# An antibody Fv against an Agathobaculum excisionase family protein

The surface this binder covers is mostly helical, bordered by strands and loops, and mixes small and nonpolar side chains with arginines and lysines. It belongs to an excisionase family DNA-binding protein from Agathobaculum.

Target: MKTQITITNSTTLNDLPDVLTVATLAAYLHTTRQNICKMLIAGEIRSVKVGRSYRVPKVFLQEFLKGSSQQPA

Starting Fv: VH: QVQLQESGAEVMKPGASVKISCKATGYSVKDYFMEWVKQRPGHGLEWIGEIFIGFGMEYYNEKFKGKATFTADTSSNTAYMQLSSLTSEDSAVYYCAREEDANYYWGQGTTLTVSS VL: DIELTQSPATLSVTPGDSVSLSCRASQSVLRVLHWYQQKSHESPRLLIKYASTLASGIPSRFSGSGSGTDFTLSINSVETEDFGMYFCQQGLDQDYTFGGGTKLEIK

The two are predicted to dock like this:
């Protein structure tokens, strides 16, 4: 079964490098790398493609976390 | 049931190239990363890199750029790693593996011997 | 790259002894640290994932602890089938790295 995305509060962004890879995003968001790839292709998390791999500046992860709607109505 | 079957042992001369195959059953290679790992006595395990053919992604450890090349064939459900310009340093056991949530489904390993 | 330093290189023990194996990372890997067992002529087997989660089918005498840079694999009352190599692996950084291993051998 595919892992559903669940955003947890157990890890701070300060512990992450400034530019993230698919592996790091999957570990941080506690999901599979396959699911991260699907999200990147769908544009749900902004990314930069470098050669044949994706890179995600930490500010783009921050955008995603804001848009995943812990936001007040 | 997920299984990975690697090609058999190889004995090669320096300067040659070799292509190791990894046939998957129980899943489609296009849907998951395929990892490649080198193991030598005294050097432990070394991650070579990975391919995710379904998204056109490849990642090589810097140490193996120019040495290893990954491909996959979805019609035969088989991943491949080519090693070029072989030297005695390339003598090792090479594993393919599918990773899911830290759980690896390993191939049986392919022993490569490079000797003159 | 994140270096993983395992210690000791070799542990010689008698079945029934309890042991702890160390893995130290050169920088924080959060809790993304996995432990594998490899016996002679076999592929590695997952023991512990994410520092402390026991993998399916692994006996409860194995446990893991730690976060950040310092991690421990513990085996309570070593059994004869436990002898072999133990590797840690970090999965936080894309350039996955393995520790050099600890050999657990019979005294």

All structures and binding effects here come from prediction, with no laboratory measurement behind them. Binder residues carry VH or VL and are numbered sequentially along each chain; unprefixed residues are the target's. Each step is compared with the working design, the best so far.

## Step 1: VH E35→K and VL L92→V

How would you characterise the binding outcome of VH E35→K with VL L92→V?

Result: Greatly impaired binding is predicted, and both are discarded. Originally, VH E35 in CDR-H1 forms a salt bridge with R33, and VL L92 in CDR-L3 makes a backbone hydrogen bond to T24. The variant cannot be placed reliably on the target. Lysine may repel R33, but neither mutation is tested alone.

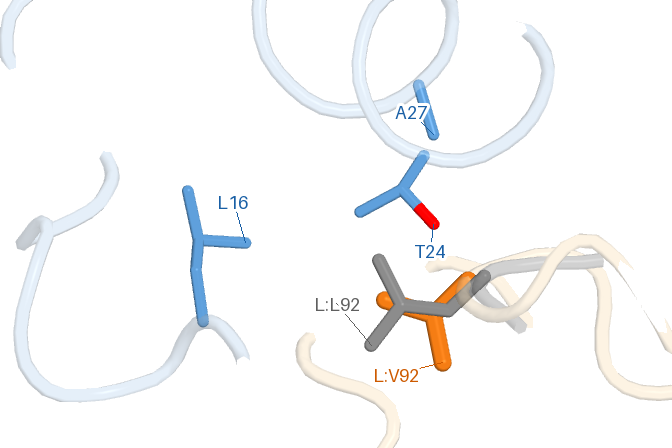
VL L92→V near L16, T24 and A27, overlaid on the earlier pose, with the old side chain gray, the new orange and target residues blue. Each close-up shows one of several predicted models, with close polar atoms joined by dashes; the text counts only contacts that most of the models share.

## Step 2: VH Y59→Q

Is VH Y59→Q a help, a hindrance, or neither?

Result: Neither, really, in the prediction, so tyrosine stays. This CDR-H2 residue only grazes S53 and R55, and glutamine makes no lasting contact, so there is probably little to lose. Elsewhere, VL Q94 trades its hydrogen bonds with T21 and A23 for one with R55.

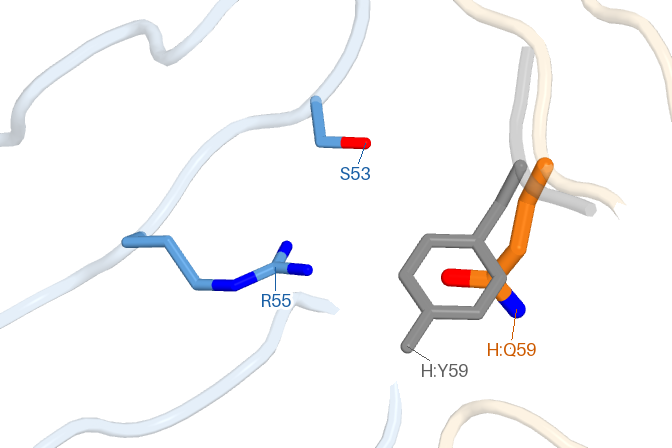
VH Y59→Q beside S53 and R55.

## Step 3: VH G56→D and VL Y96→F

What are VH G56→D and VL Y96→F likely to do to binding?

Result: Likely enhance it, by prediction, and both enter the working design. Where glycine hardly reaches K49 and R52, VH D56 forms salt bridges with them. VL F96 keeps the tyrosine's packing on A23 and adds R33. Acid suits the basic patch and a ring can lie against arginine, but the credit cannot be divided.

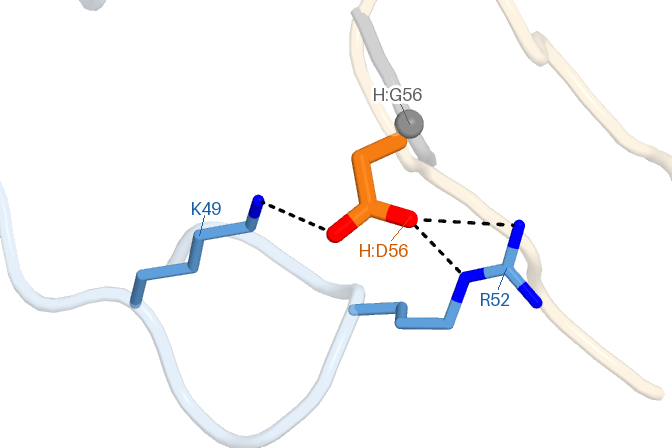
VH G56→D beside K49 and R52.

## Step 4: VH F33→M and VH F52→P

With VH F33→M and VH F52→P, would the complex be more or less stable?

Result: Less stable, as modelled, so neither is kept. VH residue 33 holds on to R33 but exchanges C37 for Q34, while VH residue 52 moves from Q34 to C37. VH D56 loses its backbone hydrogen bond to K49. Methionine may cover this helix less well than a ring, or proline may strain CDR-H2.

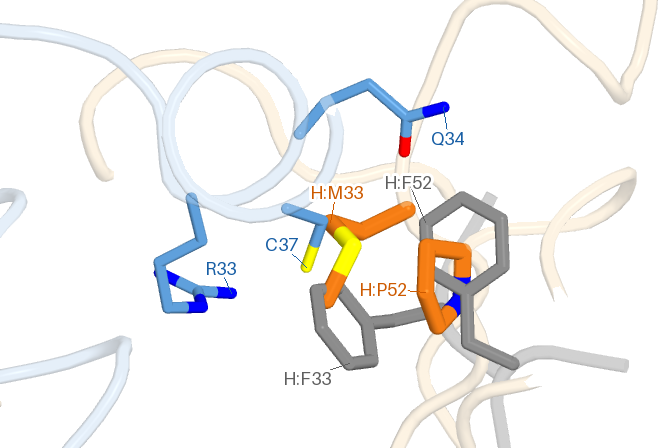
VH F33→M and VH F52→P beside R33, Q34 and C37.

## Step 5: VH Y59→W

How would you describe binding after VH Y59→W?

Result: Predicted binding improves, and tryptophan is carried forward. It rests against T21, S53 and R55, turning the tyrosine's glancing touch into real packing. The larger ring probably spans a gap that neither tyrosine nor glutamine fills.

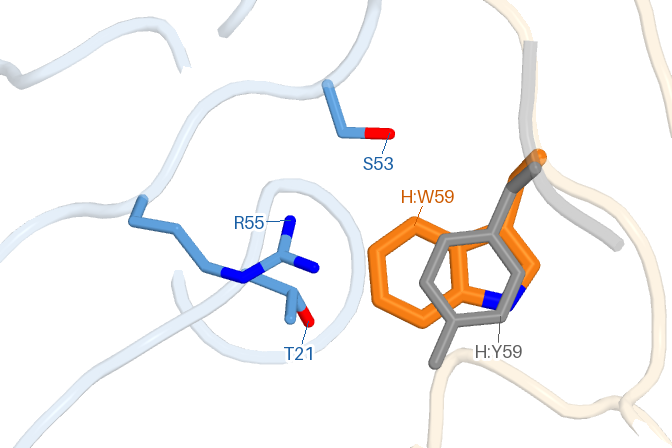
VH Y59→W beside T21, S53 and R55.

## Step 6: VH E58→Y and VL G91→R

What is your verdict on VH E58→Y with VL G91→R?

Result: A predicted hindrance, so both are dropped. VH Y58 preserves the backbone pairing with R52 but gives up the glutamate's salt bridge. VL R91 replaces a glycine that brushes A23 and brings positive charge close to R33. Either electrostatic change could be responsible.

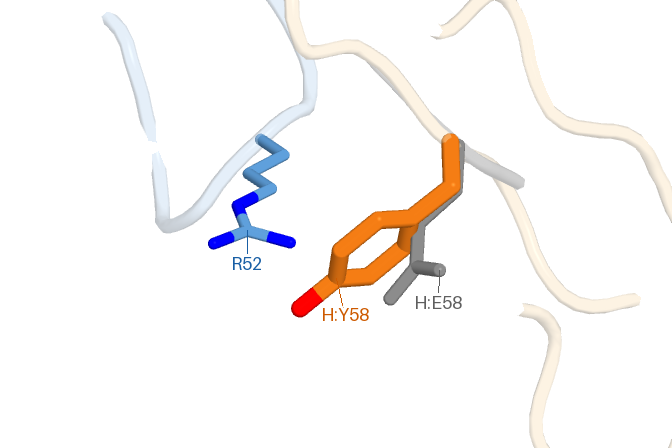
VH E58→Y beside R52.

## Step 7: VL F96→S

What is VL F96→S likely to do?

Result: Likely diminish binding, the prediction says, so phenylalanine remains. Serine loses the packing on A23 and R33, and nearby VL Q94 loses its hydrogen bond to the A23 backbone. This spot appears to need more bulk than serine offers.

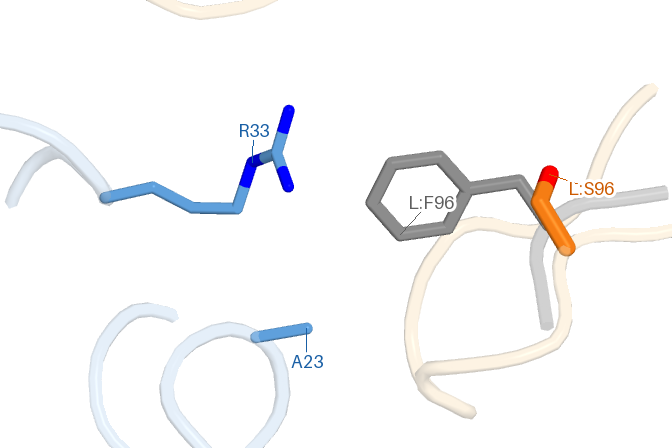
VL F96→S beside A23 and R33.

## Step 8: VH F52→H and VL L92→Y

Would VH F52→H with VL L92→Y make the complex more or less stable?

Result: More stable, as computed, and both join the working design. VH H52 makes less contact with Q34 than phenylalanine does, while VH F55 now leans on that residue. VL Y92 retains the leucine's contacts with T24, adds a backbone-to-backbone hydrogen bond there and reaches L16. VL L30 and VL V32 also settle against A27. The contacts point toward the tyrosine, though it is not tested alone.

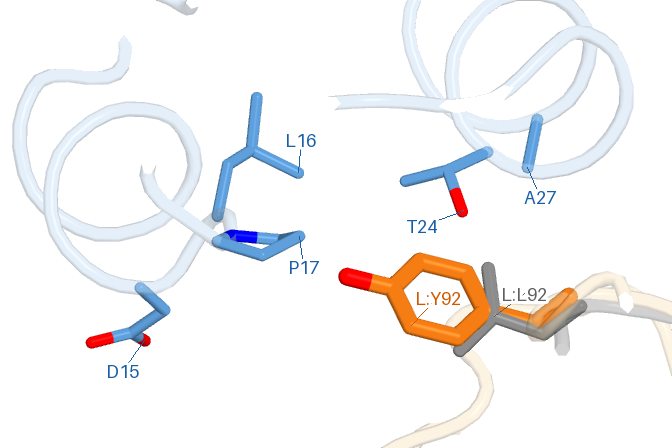
VL L92→Y among D15, L16, P17, T24 and A27.

## Step 9: VH E99→D

How would you characterise the effect of VH E99→D?

Result: Predicted binding is essentially unchanged, and glutamate stays. Both acids form a salt bridge with R33 from CDR-H3, which suggests that the shorter side chain still reaches far enough.

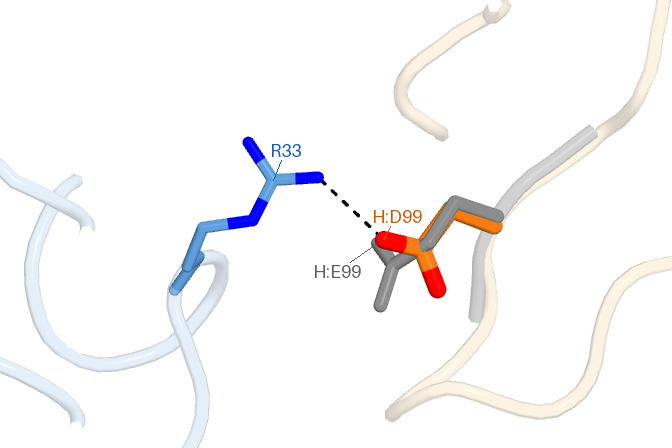
VH E99→D beside R33.

## Step 10: VH E58→W and VL Q94→Y

Do VH E58→W and VL Q94→Y help, hinder, or do neither?

Result: They are predicted to hinder and are set aside. VH W58 keeps the backbone pairing with R52 but lacks the salt bridge. VL Y94 gains packing on V22 and a hydrogen bond to R33, while surrendering the glutamine's bond to the A23 backbone. The new contacts apparently fail to repay the lost ones.

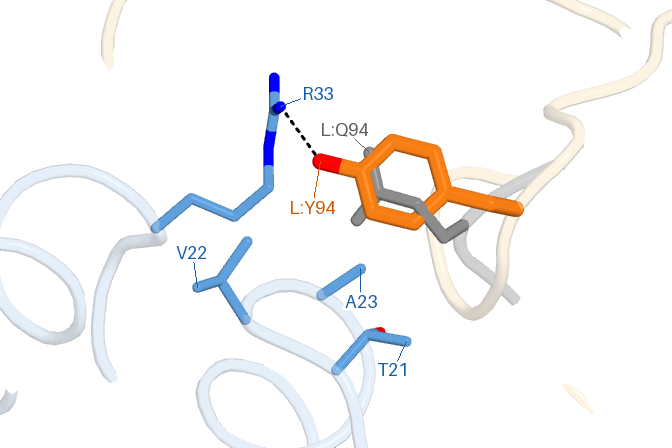
VL Q94→Y beside T21, V22, A23 and R33.

## Step 11: VL G91→A and VL Y92→N

What should we expect from VL G91→A with VL Y92→N?

Result: Weaker predicted binding, so neither is adopted. VL A91, like glycine, only skims A23. VL N92 hydrogen-bonds to T21 and T24 but loses the ring's packing on L16 and T24. The binder shifts, and VH W59 and VL Q94 no longer pack against T21. Polar bonds may be a poor substitute for the ring, though the added methyl could also matter.

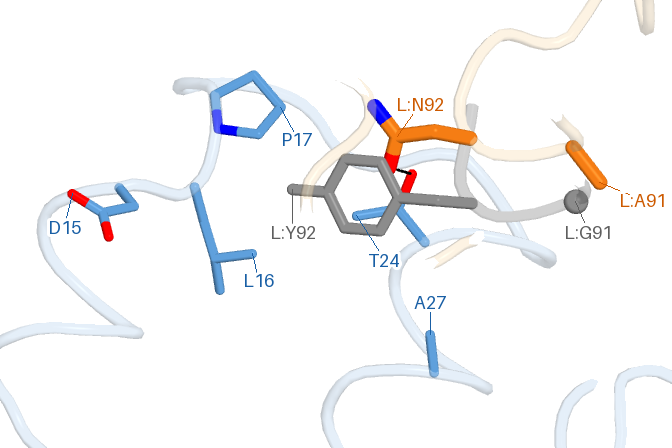
VL Y92→N and VL G91→A, shown with D15, L16, P17, T24 and A27.

## Step 12: VH F55→S and VH E58→Q

If VH F55→S and VH E58→Q went in, how stable would the complex be?

Result: Far less stable in the model, and both are rejected. VH F55 covers Q34, C37, K38 and I41 along a helix, whereas serine meets only I41. VH Q58 loses the salt bridge to R52, and VH D56 loses its bonds to K49. Packing and charge pairing suffer together, which may explain the size of the drop.

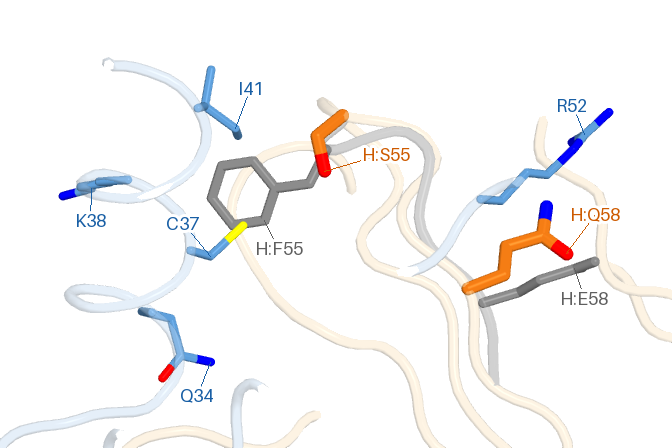
VH F55→S and VH E58→Q beside Q34, C37, K38, I41 and R52.

## Step 13: VH F55→N and VL F96→L

How would you describe binding with VH F55→N and VL F96→L?

Result: Severely impaired, by prediction, so both phenylalanines stay. Asparagine, like serine, retains only I41, and leucine has no lasting hold on A23 or R33. Nonpolar character alone seems insufficient at VL position 96, where a flat ring may fit better.

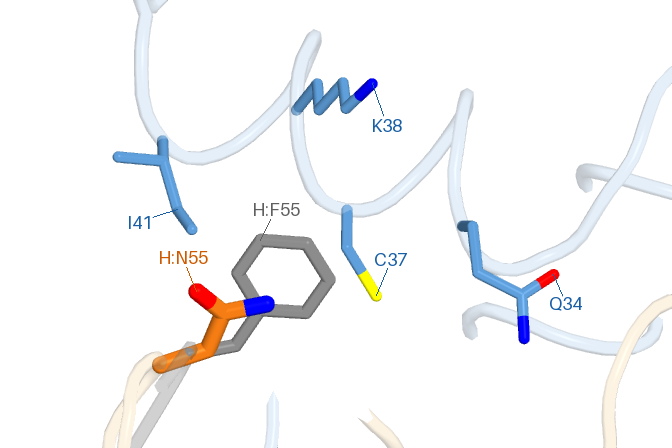
VH F55→N beside Q34, C37, K38 and I41.

## Step 14: VL L30→M and VL V32→L

Are VL L30→M and VL V32→L a help, a hindrance, or neither?

Result: A hindrance, as computed, and they are not kept. Both CDR-L1 positions still touch A27, while VL residue 30 exchanges T12 for T11 and Y28. These contacts do not explain the decline.

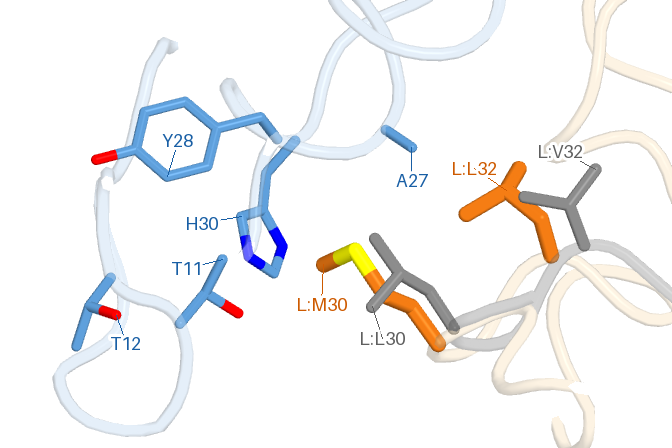
VL L30→M and VL V32→L near T11, T12, A27, Y28 and H30.

## Step 15: VH E35→W

What is VH E35→W likely to do to binding?

Result: Likely nothing much, in the prediction, and glutamate remains. Tryptophan gives up the salt bridge and scarcely meets R33. VH E50 and VH E99 also pair with that arginine, which may make this acid dispensable.

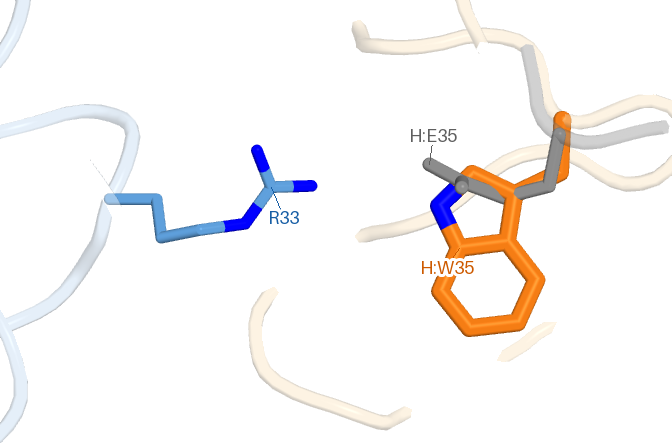
VH E35→W beside R33.

## Step 16: VH I51→V and VH D56→E

Would VH I51→V with VH D56→E leave the complex more or less stable?

Result: About equally stable, as modelled, so the working design stands. Valine loses the isoleucine's faint touch on R52. Glutamate only grazes K49 and R52, without the aspartate's salt bridges. Those bridges may matter less than they appear to, or nearby negative charge may suffice.

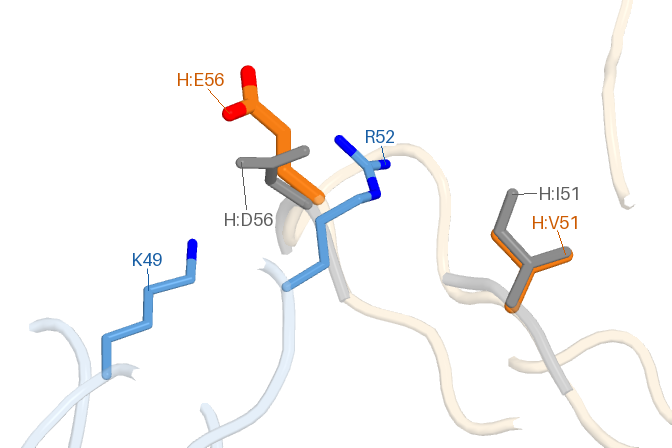
VH D56→E and VH I51→V beside K49 and R52.

## What this target wants

The best design comes from step 8 and carries VH F52→H, VH G56→D, VH Y59→W, VL L92→Y and VL Y96→F. Its predicted binding is far better than the starting design's, and its interface is modelled with confidence.

Final Fv: VH: QVQLQESGAEVMKPGASVKISCKATGYSVKDYFMEWVKQRPGHGLEWIGEIHIGFDMEWYNEKFKGKATFTADTSSNTAYMQLSSLTSEDSAVYYCAREEDANYYWGQGTTLTVSS VL: DIELTQSPATLSVTPGDSVSLSCRASQSVLRVLHWYQQKSHESPRLLIKYASTLASGIPSRFSGSGSGTDFTLSINSVETEDFGMYFCQQGYDQDFTFGGGTKLEIK

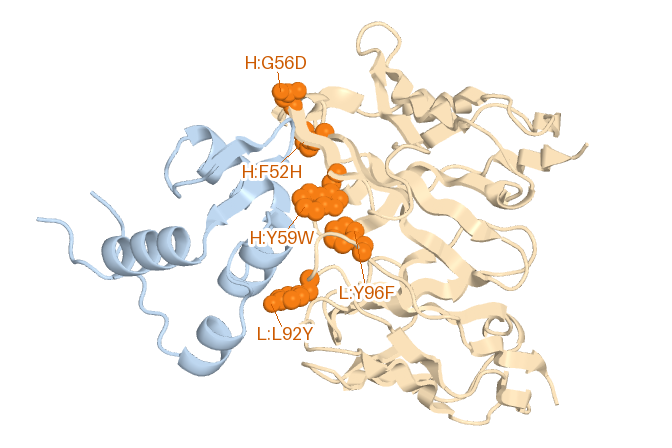
The final complex, with the target pale blue, the binder pale orange and the mutated side chains as orange spheres.

The predictions favor aromatic rings on the target's packing surfaces. Single mutations support VH W59 against T21, S53 and R55, and VL F96 against A23 and R33. Paired mutations suggest keeping VH F55 over C37 and I41, VL Y92 against L16 and T24, and, more tentatively, VH F33 and VL Q94.

They also favor acids facing the basic residues: VH E50 and either acid at VH position 99 for R33, and VH D56 and VH E58 for K49 and R52. Every variant lacking VH E58 fares worse, though always alongside another mutation, whereas the salt bridges from VH E35 and VH D56 appear expendable.

On the same predicted evidence, avoid positive charge near R33, small polar replacements for the packing rings, and lengthening both VL L30 and VL V32 beside A27.